# Designing a minibinder for an Rne/Rng family ribonuclease

The target is an Rne/Rng family ribonuclease from Electrothrix, possibly a single domain of it.

Target sequence: MHRGSKPIFNQSNIEEQIESIYQPQVQLPSGGSIVIDPTEALVAIDVNSGRTSQKGDFEKSIFLANMEAGEELARQLRLRDLGGLIVVDFIDMRSKGNIREVERQVKNAMKRDKAKVDISRISRFGLMQISRQKMGAPIEKGSYRRCEHCEGRGVVRSVETLALYYLRRIQTGVTRKKVQRVEANLPLEVGQYLLNKKRAELMELENKHQATILILPSPEMKPSENNIRFLS

Starting binder: MSREEKVKEFEEALKYYTEKAKKGEFTEADAKRIASILEKYLAEIPELKKQFRKQIIFLFAAIQFILHGLPFLN

This is the structural model for those sequences.
């Protein structure tokens, strides 16, 4: 027996899940947090301790926060479908034993991942690199070309996630007064996704708002770049 | 050398190697040099890590790609 499963699964639930993917900060059980920042070249993850670390045993509180971050970042990478190059900025630890335990925690947390994952040691300045390559998602595997001139400026995100984010920005902007034309210069793969997989939604927005929505996929745009203009 | 001069020198090094990496001209020698600079300056002035976080993270990734063969996308 299904109770309201179709309406719940359609509109509001999907929008809530998409919006949660864009929240940069994620709370940790002991009061700390991680901040996920998809930059131009990579995904940066910053680990922050909570307020209780100011009064207690600093080293123990830092270690706990980093251990929780190792588990949570693995979950968030899967949930947000984030791949490619990830750099984690752990809180600096003094104990080499604790550093190795956090490294082990990340390895263990990433073992549950179906993606191909390579993990570095934590450097002397608290940075760990993770490379995550999804193995089953045609959009992610075929979405990016090797770029000889892009020397690691790309921010690796799911094409679908970015496309839905930009679709939402277009939808919001086109409802504003005096907007008759939208010109969206987007990375090639994201623009192609919108034109091919979200054509019906784009047409609906054009008809409803009596506006022209022009999607301009650009091969020279980096994955983190966009230029969306709302014109009268 | 004053603290202000060290900070300026560090910032110029970050800018220089970041531009080389963006142009695809970042070599193994470049990676070793900037890794050494990061170790030296961050040990001496830990606050630089926060002040130049994005640049340091970018170069760390470039260093790992060149020196350790980890993937470096785009």
């Amino acid at each position: 027996m299904h109770r309201g499963s179709k309406p719940i699964f359609n509109q509001s639930n999907i929008e809530e899940q998409i919006e949660s993917i864009y929240q940069p900060q994620v709370q940790l059980p002991s009061g700390g947090s991680i901040v996920i920042d998809p930059t131009e070249a990579l995904v940066a993850i910053d680990v922050n301790s909570g307020r209780t670390s100011q009064k207690g045993d600093f080293e123990k509180s830092i270690f706990l926060a980093n251990m929780e971050a190792g588990e949570e970042l693995a979950r968030q990478l899967r949930l947000r479908d984030l791949g490619g190059l990830i750099v984690v900025d752990f809180i600096d630890m003094r104990s080499k034993g604790n550093i190795r335990e956090v490294e082990r925690q990340v390895k263990n947390a990433m073992k549950r991942d179906k993606a191909k994952v390579d993990i570095s040691r934590i450097s002397r300045f608290g940075l760990m690199q993770i490379s995550r390559q999804k193995m089953g998602a045609p959009i992610e595997k075929g979405s990016y070309r090797r770029c000889e001139h892009c020397e690691g400026r790309g921010v690796v995100r799911s094409v679908e996630t970015l496309a839905l984010y930009y679709l939402r920005r277009i939808q919001t902007g086109v409802t504003r007064k005096k907007v008759q034309r939208v010109e969206a210069n987007l990375p090639l793969e994201v623009g192609q996704y919108l034109l091919n997989k979200k054509r019906a939604e784009l047409m609906e927005l054009e008809n409803k708002h009596q506006a022209t929505i022009l999607i301009l996929p650009s091969p020279e745009m980096k994955p983190s770049e966009n230029n969306i203009r709302f014109l009268s | 050398m004053s603290r202000e001069e060290k900070v300026k020198e560090f910032e110029e090094a970050l800018k220089y190697y970041t531009e080389k990496a963006k142009k695809g001209e970042f070599t193994e020698a470049d990676a070793k040099r900037i890794a050494s600079i990061l170790e030296k300056y961050l040990a001496e002035i830990p606050e630089l890590k926060k002040q130049f976080r994005k640049q340091i993270i970018f170069l760390f990734a470039a260093i790992q790609f060149i020196l350790h063969g980890l993937p470096f996308l785009n």

Every structure and effect described here comes from computer modelling rather than measurement.

## Design 1

What happens on changing lysine 49 to isoleucine, in the binder's third helix?

Prediction: The design binds more weakly. Lys49 forms salt bridges with the target's Asp89 and Asp92 and a hydrogen bond to its Phe125 backbone. Isoleucine's hydrocarbon side chain can do neither, which probably explains why the model finds no reliable placement for the binder. The starting binder remains the template for further substitutions.

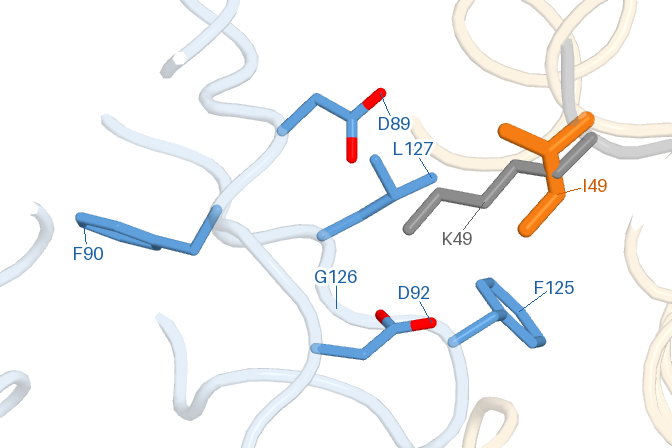
Lysine 49 to isoleucine on the template's pose, near target Asp89, Asp92 and Phe125, with the old side chain gray, the new one orange and target residues blue. Throughout, dashed lines are the polar contacts of just the one model drawn; the description keeps to bonds found in a majority of the models.

## Design 2

How does the binder respond to glycine 24 to alanine, in a loop, with phenylalanine 60 to alanine, in helix 4?

Prediction: Binding weakens, and the pose becomes uncertain. Gly24 has no consistent contact, whereas Phe60 lies against the target's Val87, Ser123, Leu127 and Gln129. Removing that ring is the likelier cause, though the substitutions are not separated. Neither is kept.

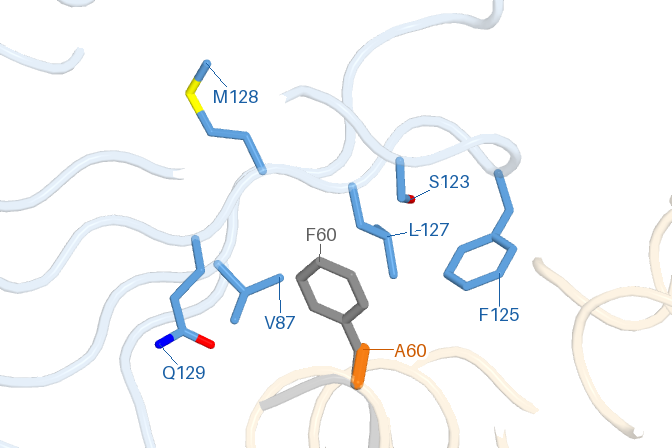
Phenylalanine 60 to alanine on the template's pose, near target Val87, Leu127 and Gln129.

## Design 3

What follows from leucine 38 to valine and glutamate 39 to serine, both in helix 2?

Prediction: Binding is about the same. Val38 still meets the target's Phe125, and Ser39 hydrogen-bonds to its Arg124, which glutamate only grazed. As the pose shifts, binder Phe58 and Ala61 lose target Ala41 and Leu85, respectively, perhaps cancelling the gain. The template stays.

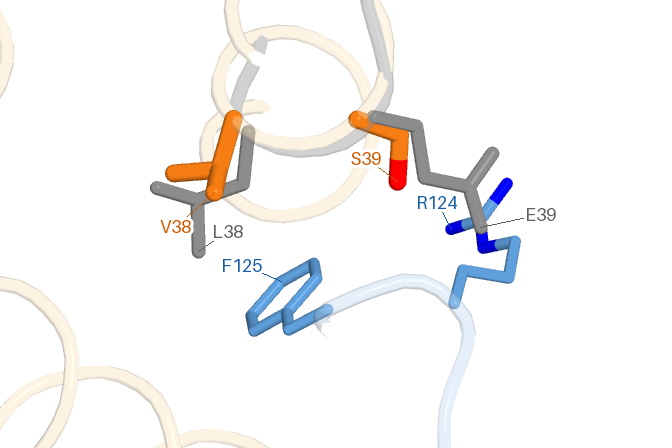
Leucine 38 to valine and glutamate 39 to serine, overlaid on the new pose beside target Arg124 and Phe125.

## Design 4

Does changing phenylalanine 58 to glutamine, in helix 4, matter?

Prediction: Binding hardly changes. Phe58 rests on the target's Ala41, while glutamine only brushes its Leu42. The binder moves, gaining contacts with target Ala44 and Ser131 and losing that of its own Ala61 with target Leu85. The ring seems dispensable, but the substitution is not adopted.

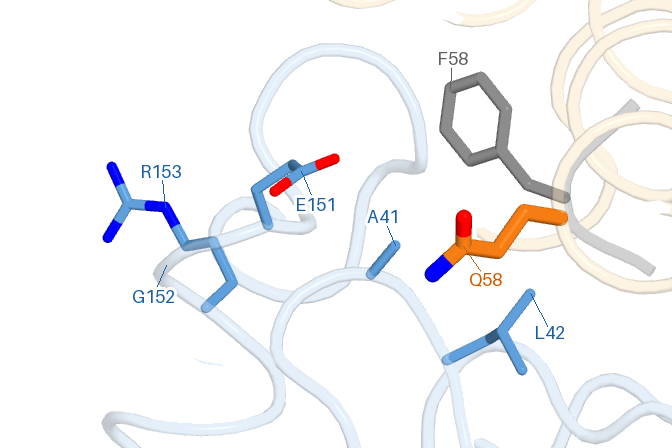
Phenylalanine 58 to glutamine, near target Ala41 and Leu42.

## Design 5

What about lysine 49 to methionine?

Prediction: This design binds more weakly and has no dependable pose. Methionine is long and flexible like lysine, but lacks the charged amino group that engages the target's Asp89, Asp92 and Phe125 backbone. Shape alone appears insufficient, and Lys49 stays.

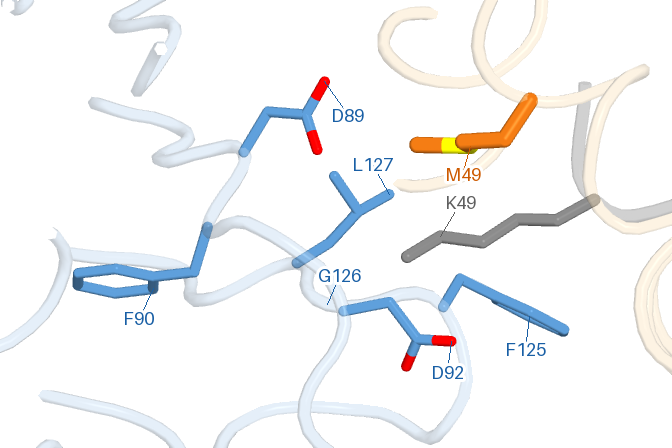
Lysine 49 to methionine, near target Asp89, Asp92 and Phe125.

## Design 6

What comes of pairing glutamate 19 to leucine, in helix 1, with phenylalanine 60 to alanine?

Prediction: The pair binds more weakly, with no clear placement, and is dropped. Glu19 makes no lasting target contact. Designs 2 and 6 both strip Phe60 from the target's Val87 and Leu127, strengthening the inference that this ring is an anchor.

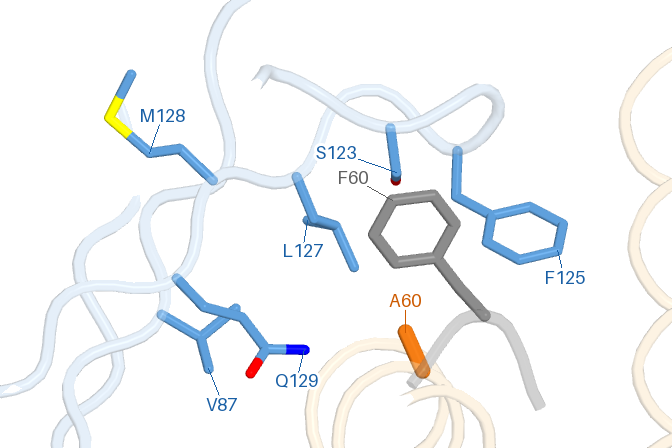
Phenylalanine 60 to alanine, near target Val87, Ser123, Leu127 and Gln129.

## Design 7

What is the effect of alanine 21 to valine, in helix 1?

Prediction: Binding stays roughly level. Neither side chain touches the target consistently, so the extra bulk has little to act on. The pose shifts and binder Ala61 leaves target Leu85, apparently at little cost. The template is unchanged.

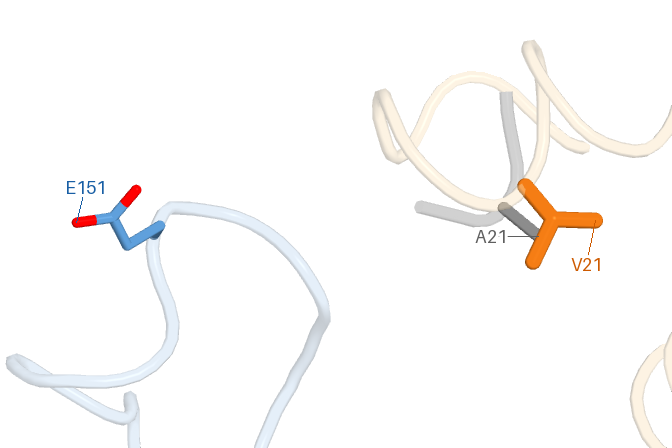
Alanine 21 to valine, shown with target Glu151.

## Design 8

How does lysine 49 to asparagine fare alongside phenylalanine 58 to histidine?

Prediction: Binding is weaker, and the model cannot settle on a pose. Asparagine is polar but short and neutral, so it cannot replace the salt bridges to target Asp89 and Asp92. Since binder position 58 tolerated glutamine, losing Lys49 is the more plausible cause. Both substitutions are discarded.

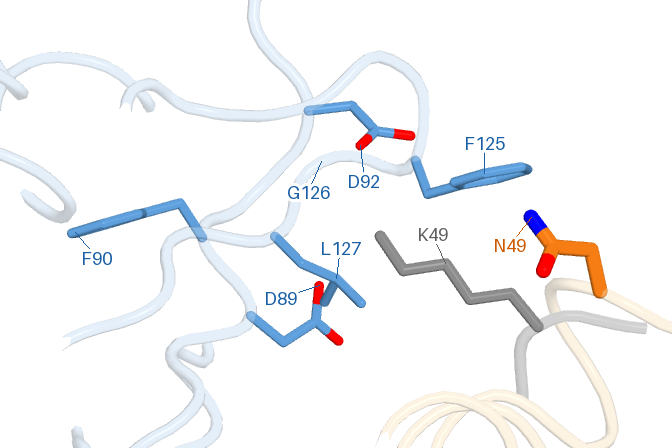
Lysine 49 to asparagine, near target Asp89, Asp92 and Phe125.

## Design 9

What does leucine 70 to methionine do in the binder's C-terminal loop?

Prediction: The design binds more tightly. Leu70 touches only the target's Gln129, while Met70 also reaches Asp118 and Ile119. Its longer, unbranched side chain seems to cover these strands better, even though the shifted pose separates binder Phe58 from target Ala41. This design becomes the template.

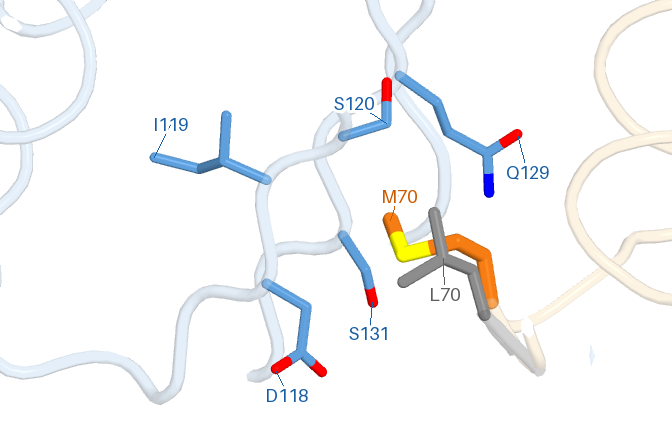
Leucine 70 to methionine, overlaid on the new pose beside target Asp118, Ile119 and Gln129.

## Design 10

In the same loop, what results from phenylalanine 72 to leucine?

Prediction: Weaker binding results. In the template, Phe72 lies against the target's Arg157, a favorable kind of partner for an aromatic ring, whereas leucine finds no stable contact. Binder Arg53 gains packing on target Asp46, but Phe60 loses target Phe125, and Pro71 loses both its backbone hydrogen bond to target Gln129 and its contact with Ser131. The ring may help position the loop, and it is retained.

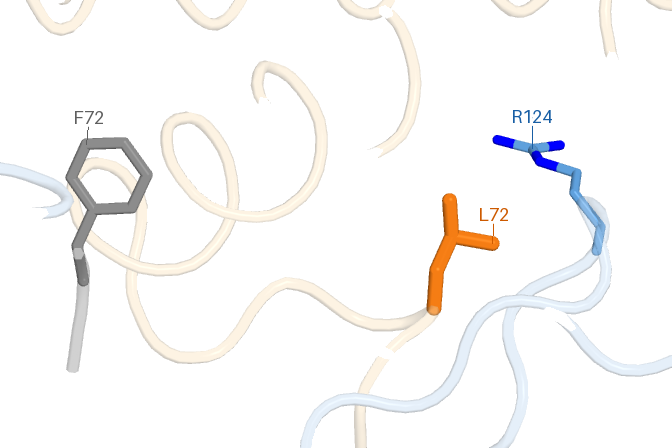
Phenylalanine 72 to leucine, overlaid on the new pose with target Arg124.

## Design 11

What if lysine 49 to leucine is combined with methionine 70 to valine?

Prediction: The design binds far more weakly and has no credible pose. Leucine cannot pair with the target's Asp89 and Asp92, and valine is probably too short to span its Asp118, Ile119 and Gln129. Each substitution's share is unknown, and neither is carried forward.

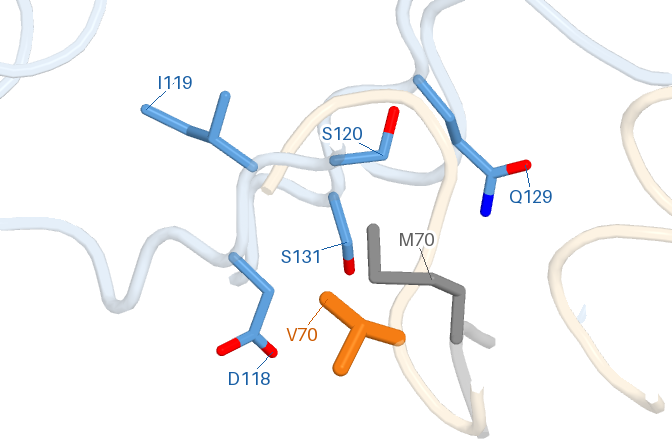
Methionine 70 to valine on the template's pose, near target Asp118, Ile119 and Gln129.

## Design 12

How does lysine 49 to glutamate affect the complex?

Prediction: Binding is much weaker, with no trustworthy placement. Glutamate would put a negative charge beside the target's Asp89 and Asp92, likely turning attraction into repulsion. Every replacement tried here removes the positive charge, so the template keeps its lysine.

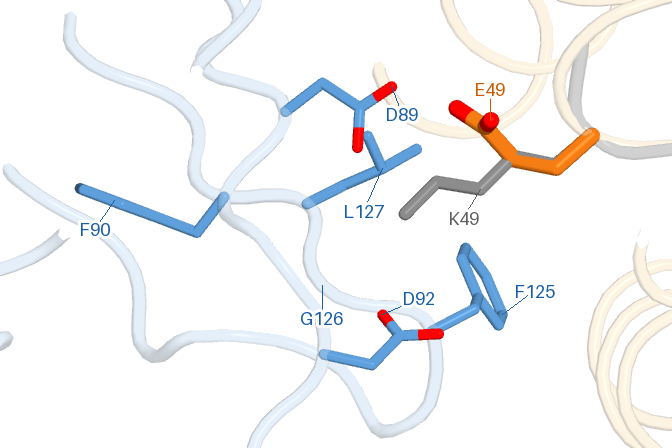
Lysine 49 to glutamate on the template's pose, near target Asp89 and Asp92.

## Design 13

Does glutamine 64 to methionine, in helix 4, make a difference?

Prediction: Binding is essentially unchanged. Both side chains rest against the target's Gln129, suggesting that this contact does not need an amide. The pose shifts, and binder Pro71 loses its backbone hydrogen bond to that same residue. Gln64 stays.

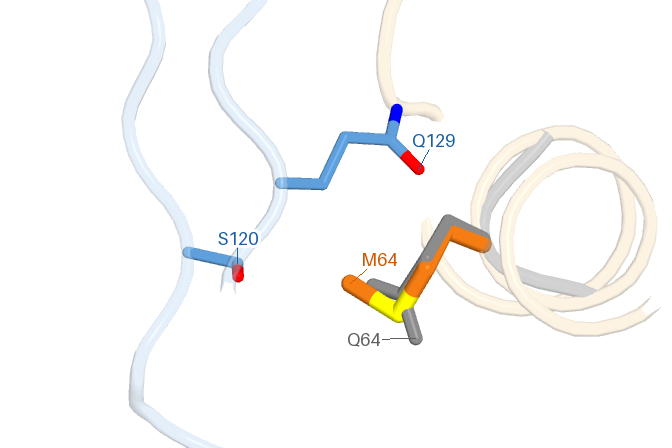
Glutamine 64 to methionine, overlaid on the new pose beside target Ser120 and Gln129.

## Design 14

What happens with leucine 42 to isoleucine, in helix 2, and alanine 61 to leucine, in helix 4?

Prediction: The design binds far more tightly. Ile42 keeps the contact with the target's Phe125. Ala61 only skimmed target Leu85 and Gln129, whereas Leu61 presses against Val87 and Gln129, plausibly filling space over these strands.

The interface also rearranges. Binder Ile56 gains target Phe125, while binder Ile57, Phe60 and Gln64 lose target Leu42, Val87 and Gln129, respectively. Neither substitution is tested alone, so the credit belongs to the pair, and both enter the template.

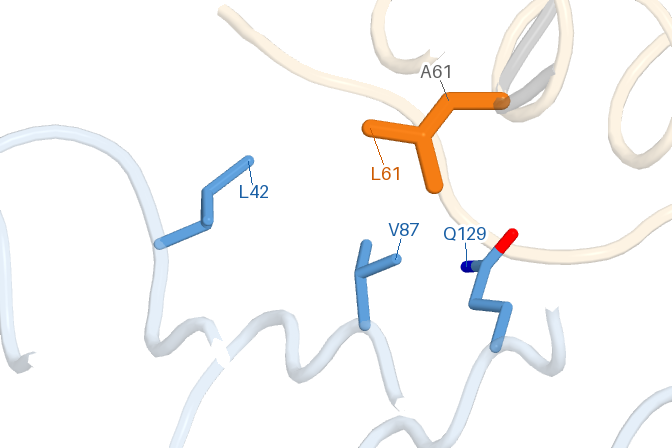
Alanine 61 to leucine, overlaid on the new pose beside target Leu42, Val87 and Gln129.

## Design 15

What is the outcome of alanine 35 to asparagine, in helix 2?

Prediction: Binding tightens. Both residues make only glancing contact with the target's Phe125, and although the pose shifts, the contacts do not explain the gain. Asn35 joins the template.

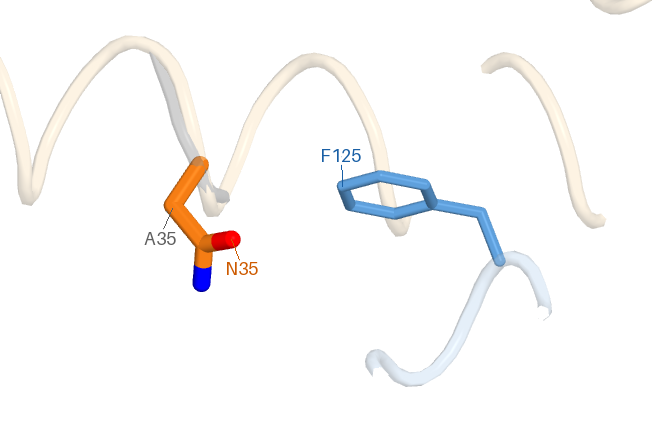
Alanine 35 to asparagine, overlaid on the new pose beside target Phe125.

## Design 16

How do leucine 61 to phenylalanine and histidine 68 to aspartate, both in helix 4, act together?

Prediction: They weaken binding greatly and leave the pose unresolved. Leu61 now sits against the target's Leu85, Val87 and Gln129, where a rigid ring may not fit. His68 only brushes target Arg153, and aspartate adds a charge there. Either substitution could be responsible, and both are set aside.

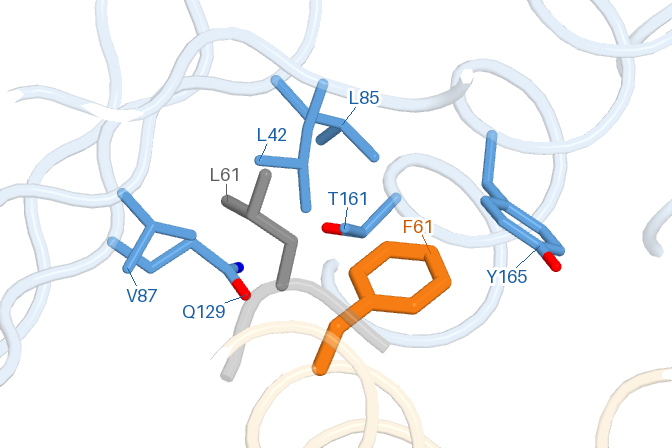
Leucine 61 to phenylalanine, near target Leu85, Val87 and Gln129.

## Design 17

What follows from phenylalanine 65 to leucine, also in helix 4?

Prediction: The design binds more weakly. Phe65 rests on Thr161 in a target helix, but in the shifted pose leucine has no persistent contact. The smaller side chain probably falls short of that helix, and Phe65 is kept.

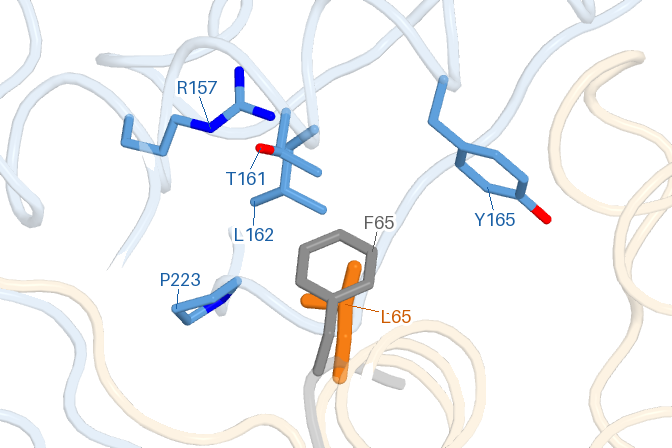
Phenylalanine 65 to leucine, near target Arg157, Thr161 and Tyr165.

## Design 18

What does phenylalanine 26 to tryptophan do in the loop after helix 1?

Prediction: Binding remains about where it was. Neither ring engages the target steadily, so the larger one seems to add no useful surface. The template keeps Phe26.

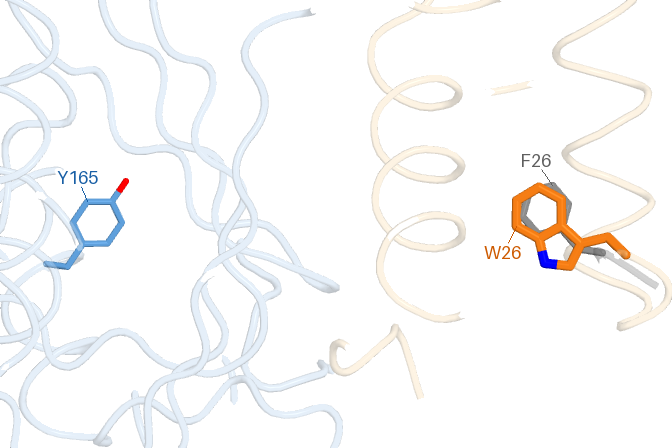
Phenylalanine 26 to tryptophan, shown with target Tyr165.

## What this target wants from a binder

Design 15 is the best overall and is predicted to bind far more tightly than the starting binder. It carries alanine 35 to asparagine, leucine 42 to isoleucine, alanine 61 to leucine and leucine 70 to methionine.

Final binder: MSREEKVKEFEEALKYYTEKAKKGEFTEADAKRINSILEKYIAEIPELKKQFRKQIIFLFLAIQFILHGMPFLN

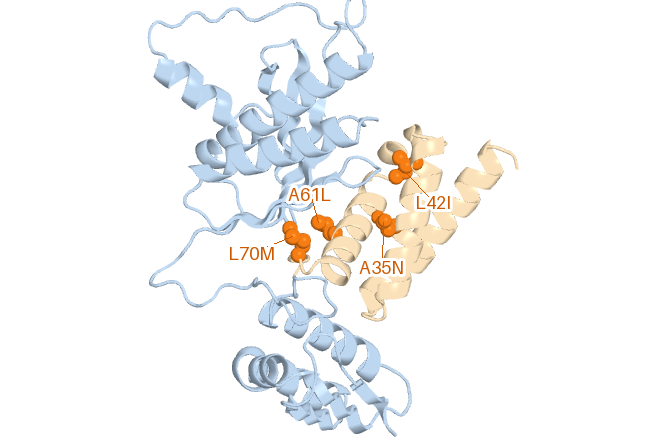
The final complex, with the target pale blue, the binder pale orange and side chains that differ from the start as orange spheres.

The predictions favor positive charge facing the target's acidic patch. Binder Lys49 pairs with target Asp89 and Asp92, while Arg53, never varied, pairs with Asp46 and Asp89.

Beside that patch, they favor well-fitted hydrophobic side chains. Binder Leu38, Ile42, Ile56 and Phe60 gather around target Phe125. Phe60 also covers the target's strand from Leu127 to Gln129, and Leu61, adopted together with Ile42, covers its Leu85 and Val87. Farther along, the models prefer a long, flexible methionine at binder position 70, reaching target Asp118 and Ile119, and phenylalanine over leucine at positions 65 and 72. Asn35 is favored too, for no evident reason.

The predictions argue against a neutral or acidic residue at binder position 49 and against shrinking the rings at 65 and 72. Alanine at 60, valine at 70, phenylalanine at 61 and aspartate at 68 also look risky, though each appears only in combination. Added bulk at positions 21 and 26, which lack steady target contacts, brings no predicted benefit.